Interviewer: The target is a probable nicotinate-nucleotide adenylyltransferase from Parafilimonas, possibly just one domain.

Its sequence: MNIGLFFGSFNPIHTGHLIIASTALNNLPLSQVWFVVSPQNPLKKNQSLLAADKRLLLVQKATEDDSRFLVSDAEFNLPIPSYTIDTLNYFEKQYSEDTFYLIMGSDSFLQLPQWKSYKELSEKNIIVYQRPDYIIPETTLAANITLLKSPLLNISATSIRDLIKDGKNIKYLVPEKVQQLIEQGNLYK

The starting minibinder: NAREQVREQFEFLRSLGYSPEQAIDIIEKQQRAIEEGNDGFHEVLDVPMTMEELREYLALLAKQ

The predicted pose of the binder on its target:
Amino acid sequence: MNIGLFFGSFNPIHTGHLIIASTALNNLPLSQVWFVVSPQNPLKKNQSLLAADKRLLLVQKATEDDSRFLVSDAEFNLPIPSYTIDTLNYFEKQYSEDTFYLIMGSDSFLQLPQWKSYKELSEKNIIVYQRPDYIIPETTLAANITLLKSPLLNISATSIRDLIKDGKNIKYLVPEKVQQLIEQGNLYK
Amino acid sequence: NAREQVREQFEFLRSLGYSPEQAIDIIEKQQRAIEEGNDGFHEVLDVPMTMEELREYLALLAKQ
Repeated sequence: MNIGLFFGSFNPIHTGHLIIASTALNNLPLSQVWFVVSPQNPLKKNQSLLAADKRLLLVQKATEDDSRFLVSDAEFNLPIPSYTIDTLNYFEKQYSEDTFYLIMGSDSFLQLPQWKSYKELSEKNIIVYQRPDYIIPETTLAANITLLKSPLLNISATSIRDLIKDGKNIKYLVPEKVQQLIEQGNLYK
Repeated sequence: NAREQVREQFEFLRSLGYSPEQAIDIIEKQQRAIEEGNDGFHEVLDVPMTMEELREYLALLAKQ
């Protein structure tokens, strides 16, 4: 199968993530998208994150109604720090009959040389979705890199967390089930 | 090492069609986001340079 891998902290997962994942499934020959939840940021060890099990639960609730989406906690059992290249190599070895495509925003793609094992990572299958402030010019990309035709979405987990801290409504920025869990648990306050 | 990382980053952006000024703006924005703890769903290796050292080296790269 052709599987898109959507790595992230998902702090929280939001509607922008789901729209991009669904757009990839509609426009590219992908069978599934796996949301790979990161237990921590390997380069930002002092940053406060919602607990990994809670972030995993939010992603599970956001995606439970769509059988094209899967949620992975594979990084929870890997050595810390866990890097995307290591997890991707793990999936390729474990699921050798599947082909994996790394889904990332243009903001992340433009930092690719700063990622661990950049040269190896740059040879993987990469799907890039455009972010408003990081529009990639019309250019020829390597054959393994695909620009996804997708809506330009200015939705971020940071802005959602800021709205919650300010007592503002996050309706439509996250799935309803995610909003309910955030409110019931007083998350991000 | 730090300068090599920055040069690779700058050259990567230039290869995508960004002007030197655009590439500098992107790199500075990226570094500022890292310092603010704004990580999203990716990881990035730390560049052991201050913002001032970064700006000085980028200005040198843009002259080449």

Where is the site?

Designer: The binder's first two helices meet the target around F109, L110 and P113, while a binder loop reaches target Y83, T84 and W115. All structures and binding outcomes here are computed, not measured.

Interviewer: Mutated residues are the binder's, and those they touch are the target's. Each mutant is compared with the reference, the best design so far. In G37Y/D39H, written here as G37→Y/D39→H, loop residue G37 grazes K44 and Q47, and D39 rests against K44. Does this strengthen, weaken or preserve binding?

Designer: Weakens it, by this estimate. Neither new ring finds a steady partner, and binder L45 loses its backbone hydrogen bond to target Q114. Removing a flexible glycine and an acid beside a lysine may unsettle the loop.

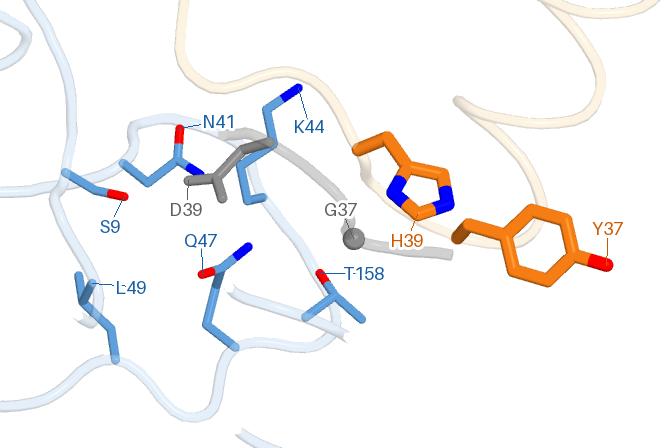
G37→Y/D39→H near target K44 and Q47, with old side chains gray, new ones orange and target residues blue. In every panel, a dashed line is a polar contact in that particular model; only those that persist from model to model count as bonds in the text.

Interviewer: In helix 1, F12 contacts F109, L110, L112 and P113. In the loop, F41 touches F7 and G8, and H42 touches S108 and W115. How does F12→L/F41→N/H42→I change binding?

Designer: It erodes predicted binding severely, and the pose shifts. L12 reaches only P113 and L141, the new asparagine barely meets S108, and I42 moves to target N41. Losing F12's broad hydrophobic contact is a plausible cause, though not isolated.

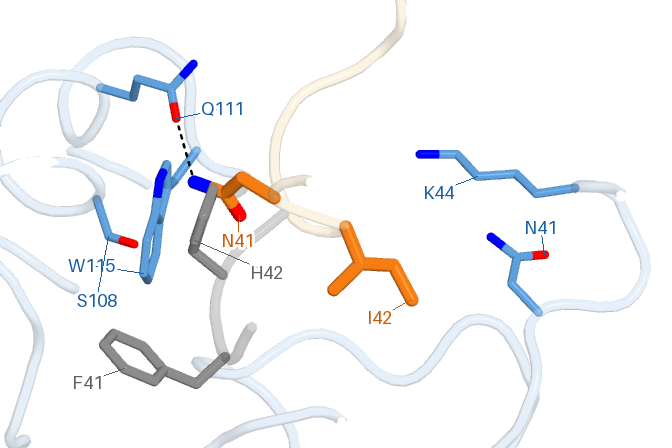
F41→N/H42→I near target N41, S108 and W115, with the old binder laid onto the new pose.

Interviewer: D39 lies against K44, while loop residue L45 touches Q114 and bonds to it backbone to backbone. Does D39→E/L45→V damage the interface?

Designer: No, predicted binding holds. The longer E39 forms a salt bridge with R161, while V45 barely reaches Q114. Gain and loss may cancel.

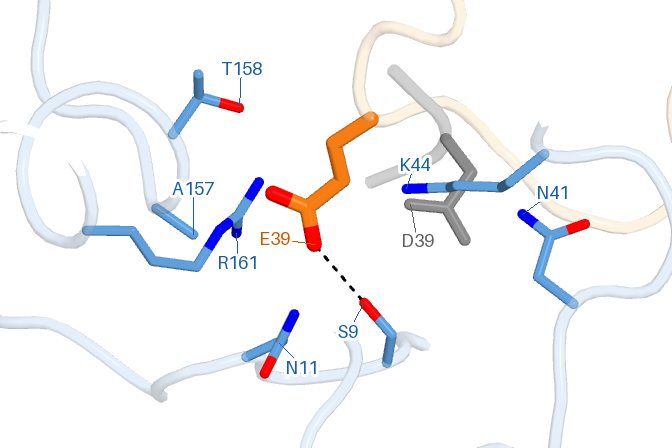
D39→E near target K44 and R161.

Interviewer: What is your estimate for F41→Y/H42→E, replacing the contacts with F7 and G8, and with S108 and W115?

Designer: Stronger predicted binding, so this becomes the reference. Y41 settles against Q111, E42 makes a backbone hydrogen bond to target N41, and binder D46 gains a salt bridge with target K44. The rearranged loop may suit these polar neighbours better.

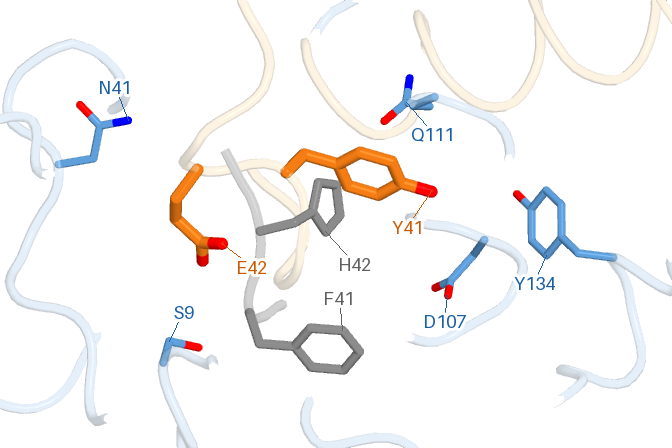
F41→Y/H42→E near target N41 and Q111, with the old binder laid onto the new pose.

Interviewer: F12 sits on F109, L110, L112 and P113. In helix 2, Q30 hydrogen-bonds to Q111 and the D107 backbone and touches Y134. G37 grazes K45 and N46. What does F12→N/Q30→H/G37→V do?

Designer: Predicted binding drops sharply, and the binder cannot be placed reliably. With no contacts to read, I can only infer that a polar asparagine suits the hydrophobic patch poorly, or that histidine cannot replace Q30's bonds.

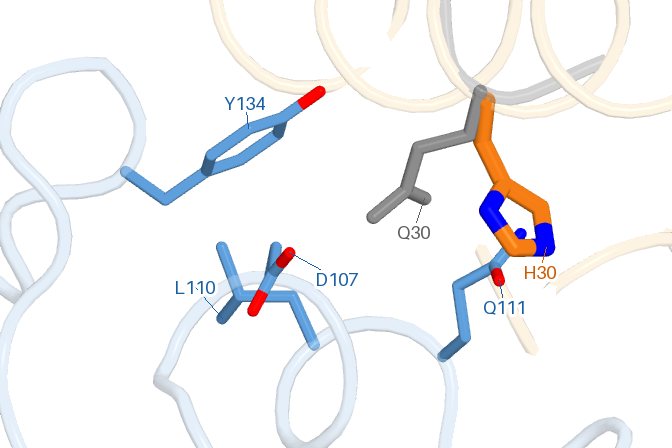
Q30→H near target D107, Q111 and Y134, with the mutant laid onto the earlier pose.

Interviewer: Q5, in helix 1, hydrogen-bonds to Q114. Loop residue E43 bonds to T84, touches Y83 and W115, and lies near E75. Does Q5→R/E43→Q hurt?

Designer: No, it likely benefits binding, and both carry forward. R5 lies against Q114, and binder E8 gains a salt bridge with target K119. Q43 keeps the T84 bonds and adds one to the S82 backbone. The neutral amide plausibly relieves repulsion from E75, though R5 may contribute too.

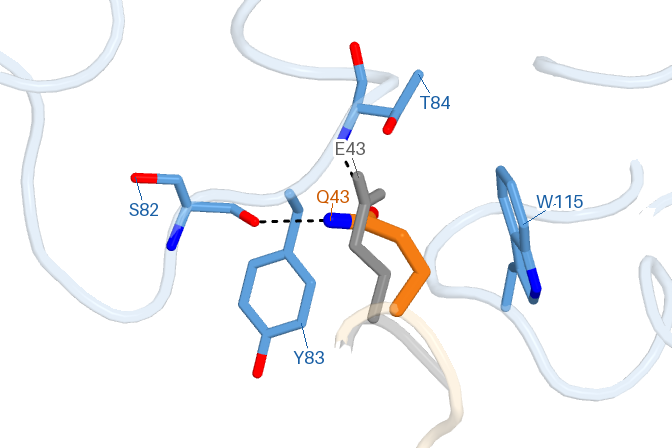
E43→Q among target S82, Y83, T84 and W115.

Interviewer: F12 now touches F109, L110 and P113. Y18, between helices 1 and 2, contacts L110 and P137 and bonds to the I135 backbone. Is F12→Y/Y18→L stronger, weaker or level?

Designer: Weaker, as modelled. Y12 bonds to the F109 backbone and reaches Y118, but L18 keeps only P137, and binder E8 loses its salt bridge. The new hydrogen bond apparently cannot offset the losses.

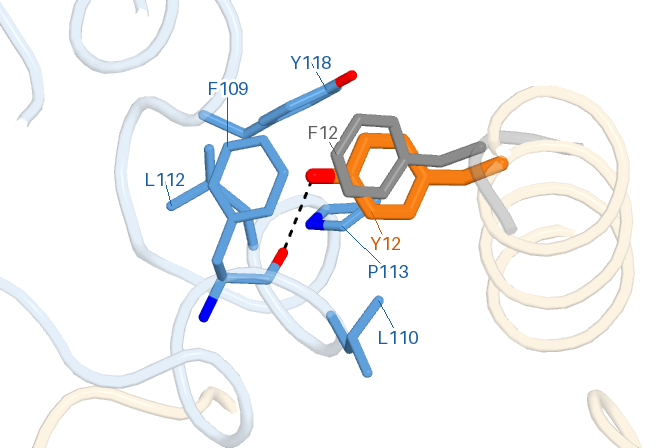
F12→Y beside target F109, L110, P113 and Y118.

Interviewer: Y18 has those same partners, and L45 touches Y83, W115 and K116, with its backbone bonded to Q114. How does Y18→L/L45→V affect binding?

Designer: It erodes predicted binding. L18 again touches only P137, V45 retains just K116 and the backbone bond, and binder E8's bridge disappears. Shrinking both side chains may surrender too much contact.

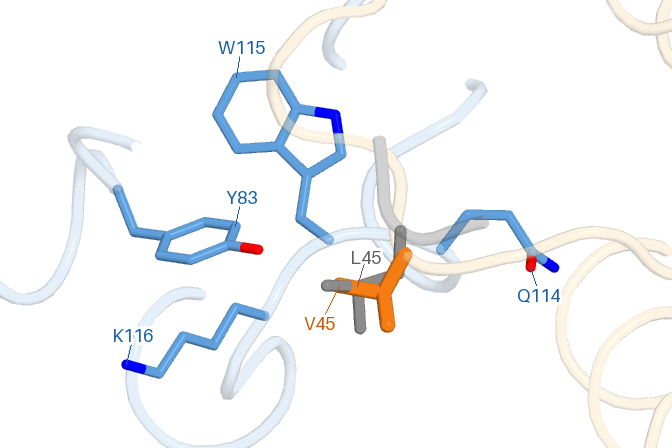
L45→V near target Y83, Q114, W115 and K116.

Interviewer: Consider Y18→L/Q22→R/D39→E. Y18 still meets L110, I135 and P137, Q22 in helix 2 has no steady partner, and D39 now bonds to N46 and pairs with R161. Does the interface suffer?

Designer: No, binding likely improves, making this the reference. R22 hydrogen-bonds to the D133 backbone, E39 keeps the R161 bridge, and L18 rests on P137. Arginine's long reach is a plausible source of the gain, but it isn't tested alone.

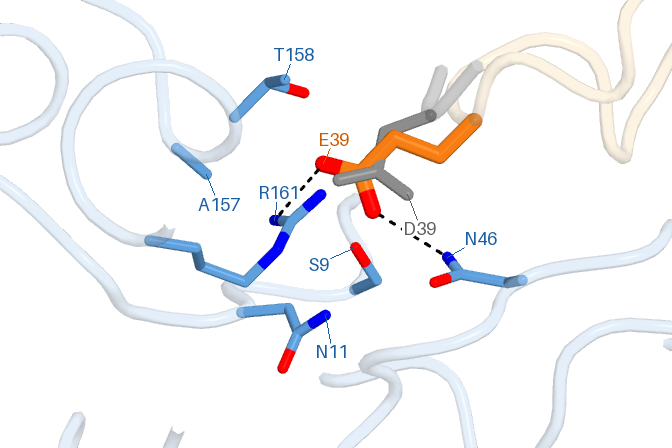
D39→E near target N46 and R161.

Interviewer: K29, in helix 2, forms a salt bridge with D133 and leans on Y134. Loop residue V47 grazes Q114. Your estimate for K29→R/V47→P?

Designer: Binding weakens, by this estimate. R29 keeps Y134 but loses the bridge, and P47 makes no lasting contact. Arginine's bulkier tip may fit poorly, or proline may constrain the loop.

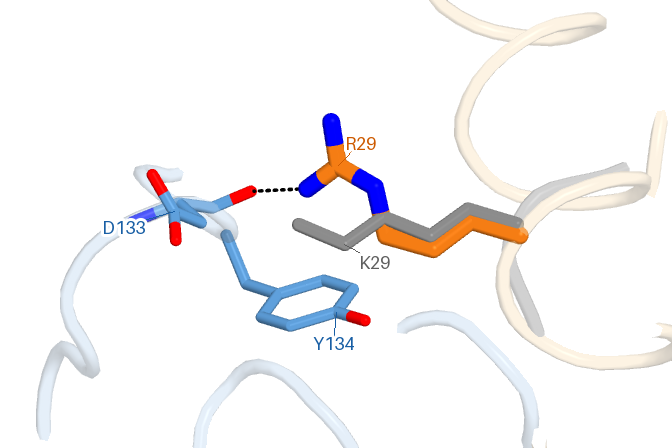
K29→R beside target D133 and Y134.

Interviewer: E35, in helix 2, has no steady contact. L45 touches W115 and K116 and bonds to Q114. What does E35→L/L45→V change?

Designer: It leaves predicted binding about as is. L35 stays off the target, while V45 keeps leucine's contacts and adds Y83. Valine seems adequate when that packing survives.

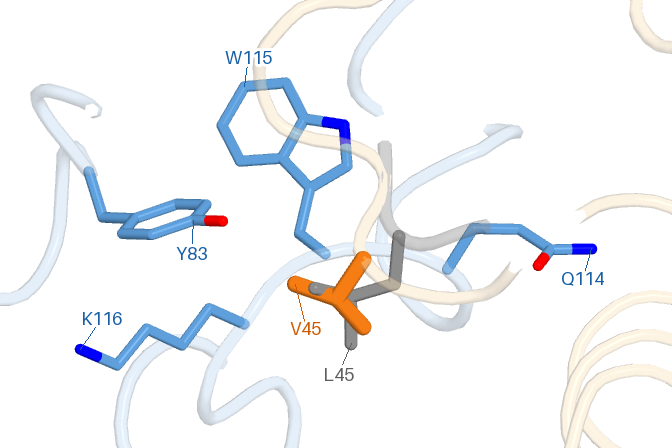
L45→V among target Y83, Q114, W115 and K116.

Interviewer: R22 bonds to the D133 backbone, and K29 pairs with D133 and touches Y134. Q43 bonds to S82 and T84 and contacts Y83 and W115. Is R22→E/K29→R/Q43→D damaging?

Designer: Yes, binding likely suffers. E22 loses contact, and R29 trades the salt bridge for hydrogen bonds. D43 gains a backbone bond to K116 but gives up S82 and Y83. The new acids may be unwelcome near target D133 and E75.

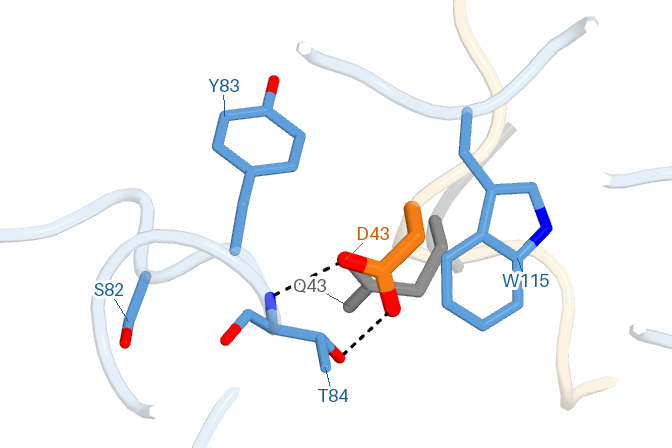
Q43→D near target S82, Y83, T84 and W115.

Interviewer: V6, in helix 1, grazes Q114. K29 holds D133 and Y134, and L45 meets Q114, W115 and K116. Which way does V6→I/K29→R/L45→V go?

Designer: Toward weaker predicted binding. I6 adds no contact, R29 barely reaches its partners, and V45 loses W115. The missing salt bridge again looks a likely contributor.

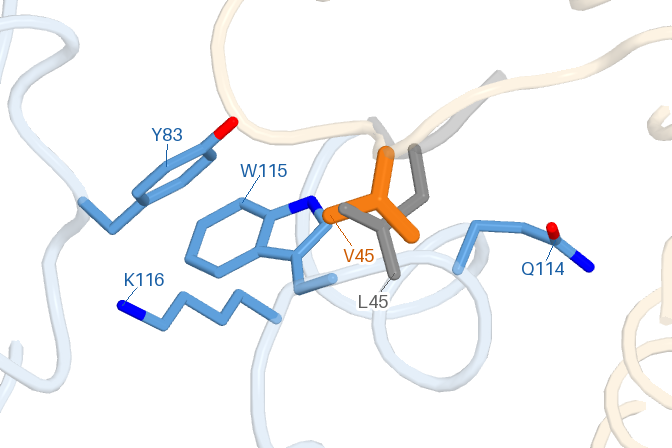
L45→V near target Q114, W115 and K116.

Interviewer: L13, in helix 1, rests on L110, while L60 in helix 3 makes no steady contact. How does L13→I/L60→K alter binding?

Designer: Predicted binding barely moves. I13 still meets L110, and K60 stays clear of the target. A similarly sized hydrophobic residue apparently serves at 13.

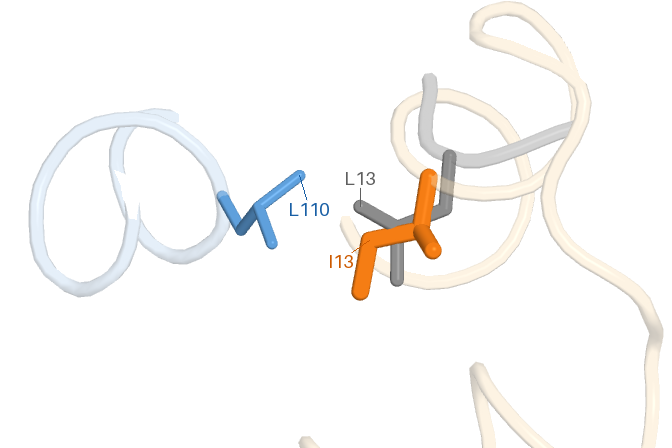
L13→I against target L110.

Interviewer: A2, in helix 1, has no steady partner. K29 again starts on D133 and Y134, and L45 on Q114, W115 and K116. Does A2→S/K29→R/L45→V do harm?

Designer: Yes, binding is expected to suffer. S2 stays free and V45 keeps leucine's contacts, but R29 only brushes D133 and Y134. That points toward position 29, without proving it.

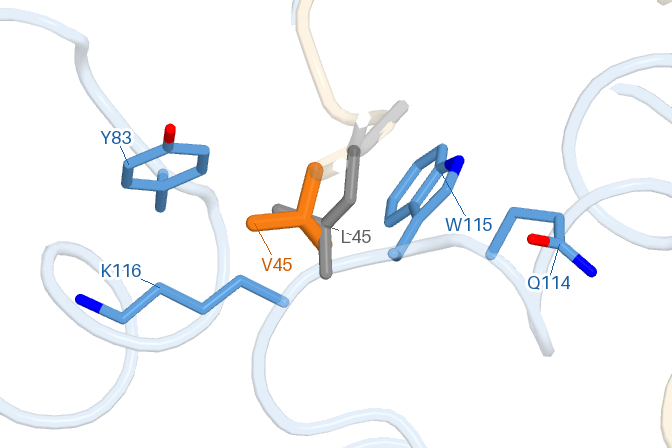
L45→V beside target Q114, W115 and K116.

Interviewer: With V6 grazing Q114, and L45 bonded to Q114 and touching W115 and K116, what do you estimate for V6→T/L45→W?

Designer: Weaker binding, by this estimate. T6 gains a hydrogen bond to Q114, and W45 keeps its backbone bond and K116 but exchanges W115 for Y83. The large ring may fit awkwardly, though the contacts don't clearly explain the decline.

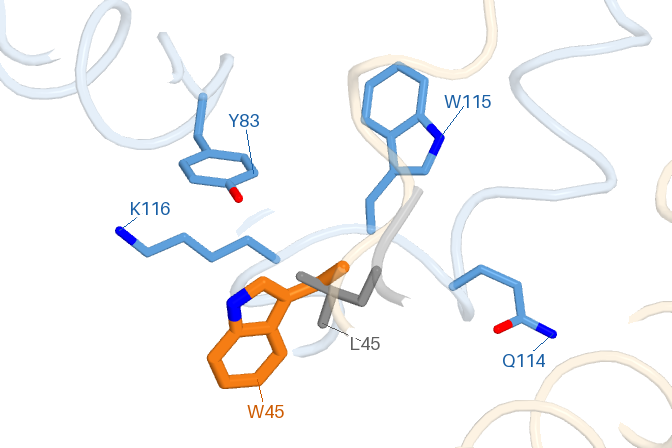
W45 from the L45→W mutation, near target Y83, Q114, W115 and K116.

Interviewer: Which design comes out best?

Designer: The one carrying Q5→R/Y18→L/Q22→R/D39→E/F41→Y/H42→E/E43→Q. It has a confidently modelled interface and far better predicted binding than the start.

Its sequence: NARERVREQFEFLRSLGLSPERAIDIIEKQQRAIEEGNEGYEQVLDVPMTMEELREYLALLAKQ

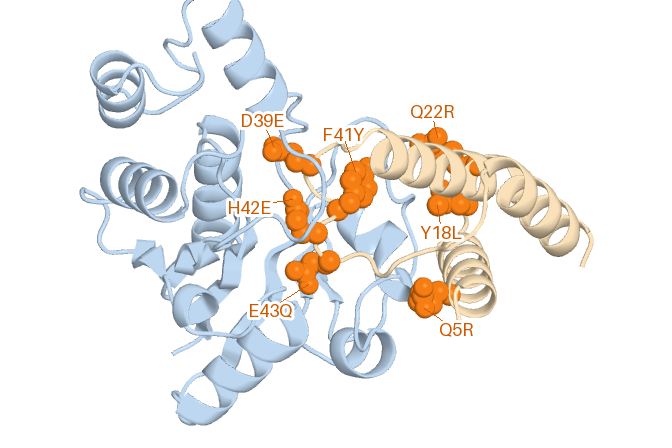
The whole final complex, with the target pale blue, the binder pale orange and side chains differing from the start as orange spheres.

Interviewer: What does this target want from a binder?

Designer: The predictions favor phenylalanine at binder position 12 against target F109 and P113, and leucine or isoleucine at 13 against target L110. Nearby, binder R5 and Q9 bond to target Q114, and binder E8 pairs with target K119. In helix 2, they favor arginine at 22 and lysine at 29 facing target D133, with glutamine at 30 bonding to the target's D107 backbone.

In the loop, they favor an acid at 39 for target R161, tyrosine at 41 alongside glutamate at 42, neutral glutamine at 43 for target S82 and T84, and leucine at 45, its backbone bonded to target Q114. Valine there is only sometimes tolerated.

They argue against replacing binder F12 or G37, and against arginine at 29, acids at 22 and 43, and tryptophan at 45. Every mutation comes with others, so these preferences remain inferences.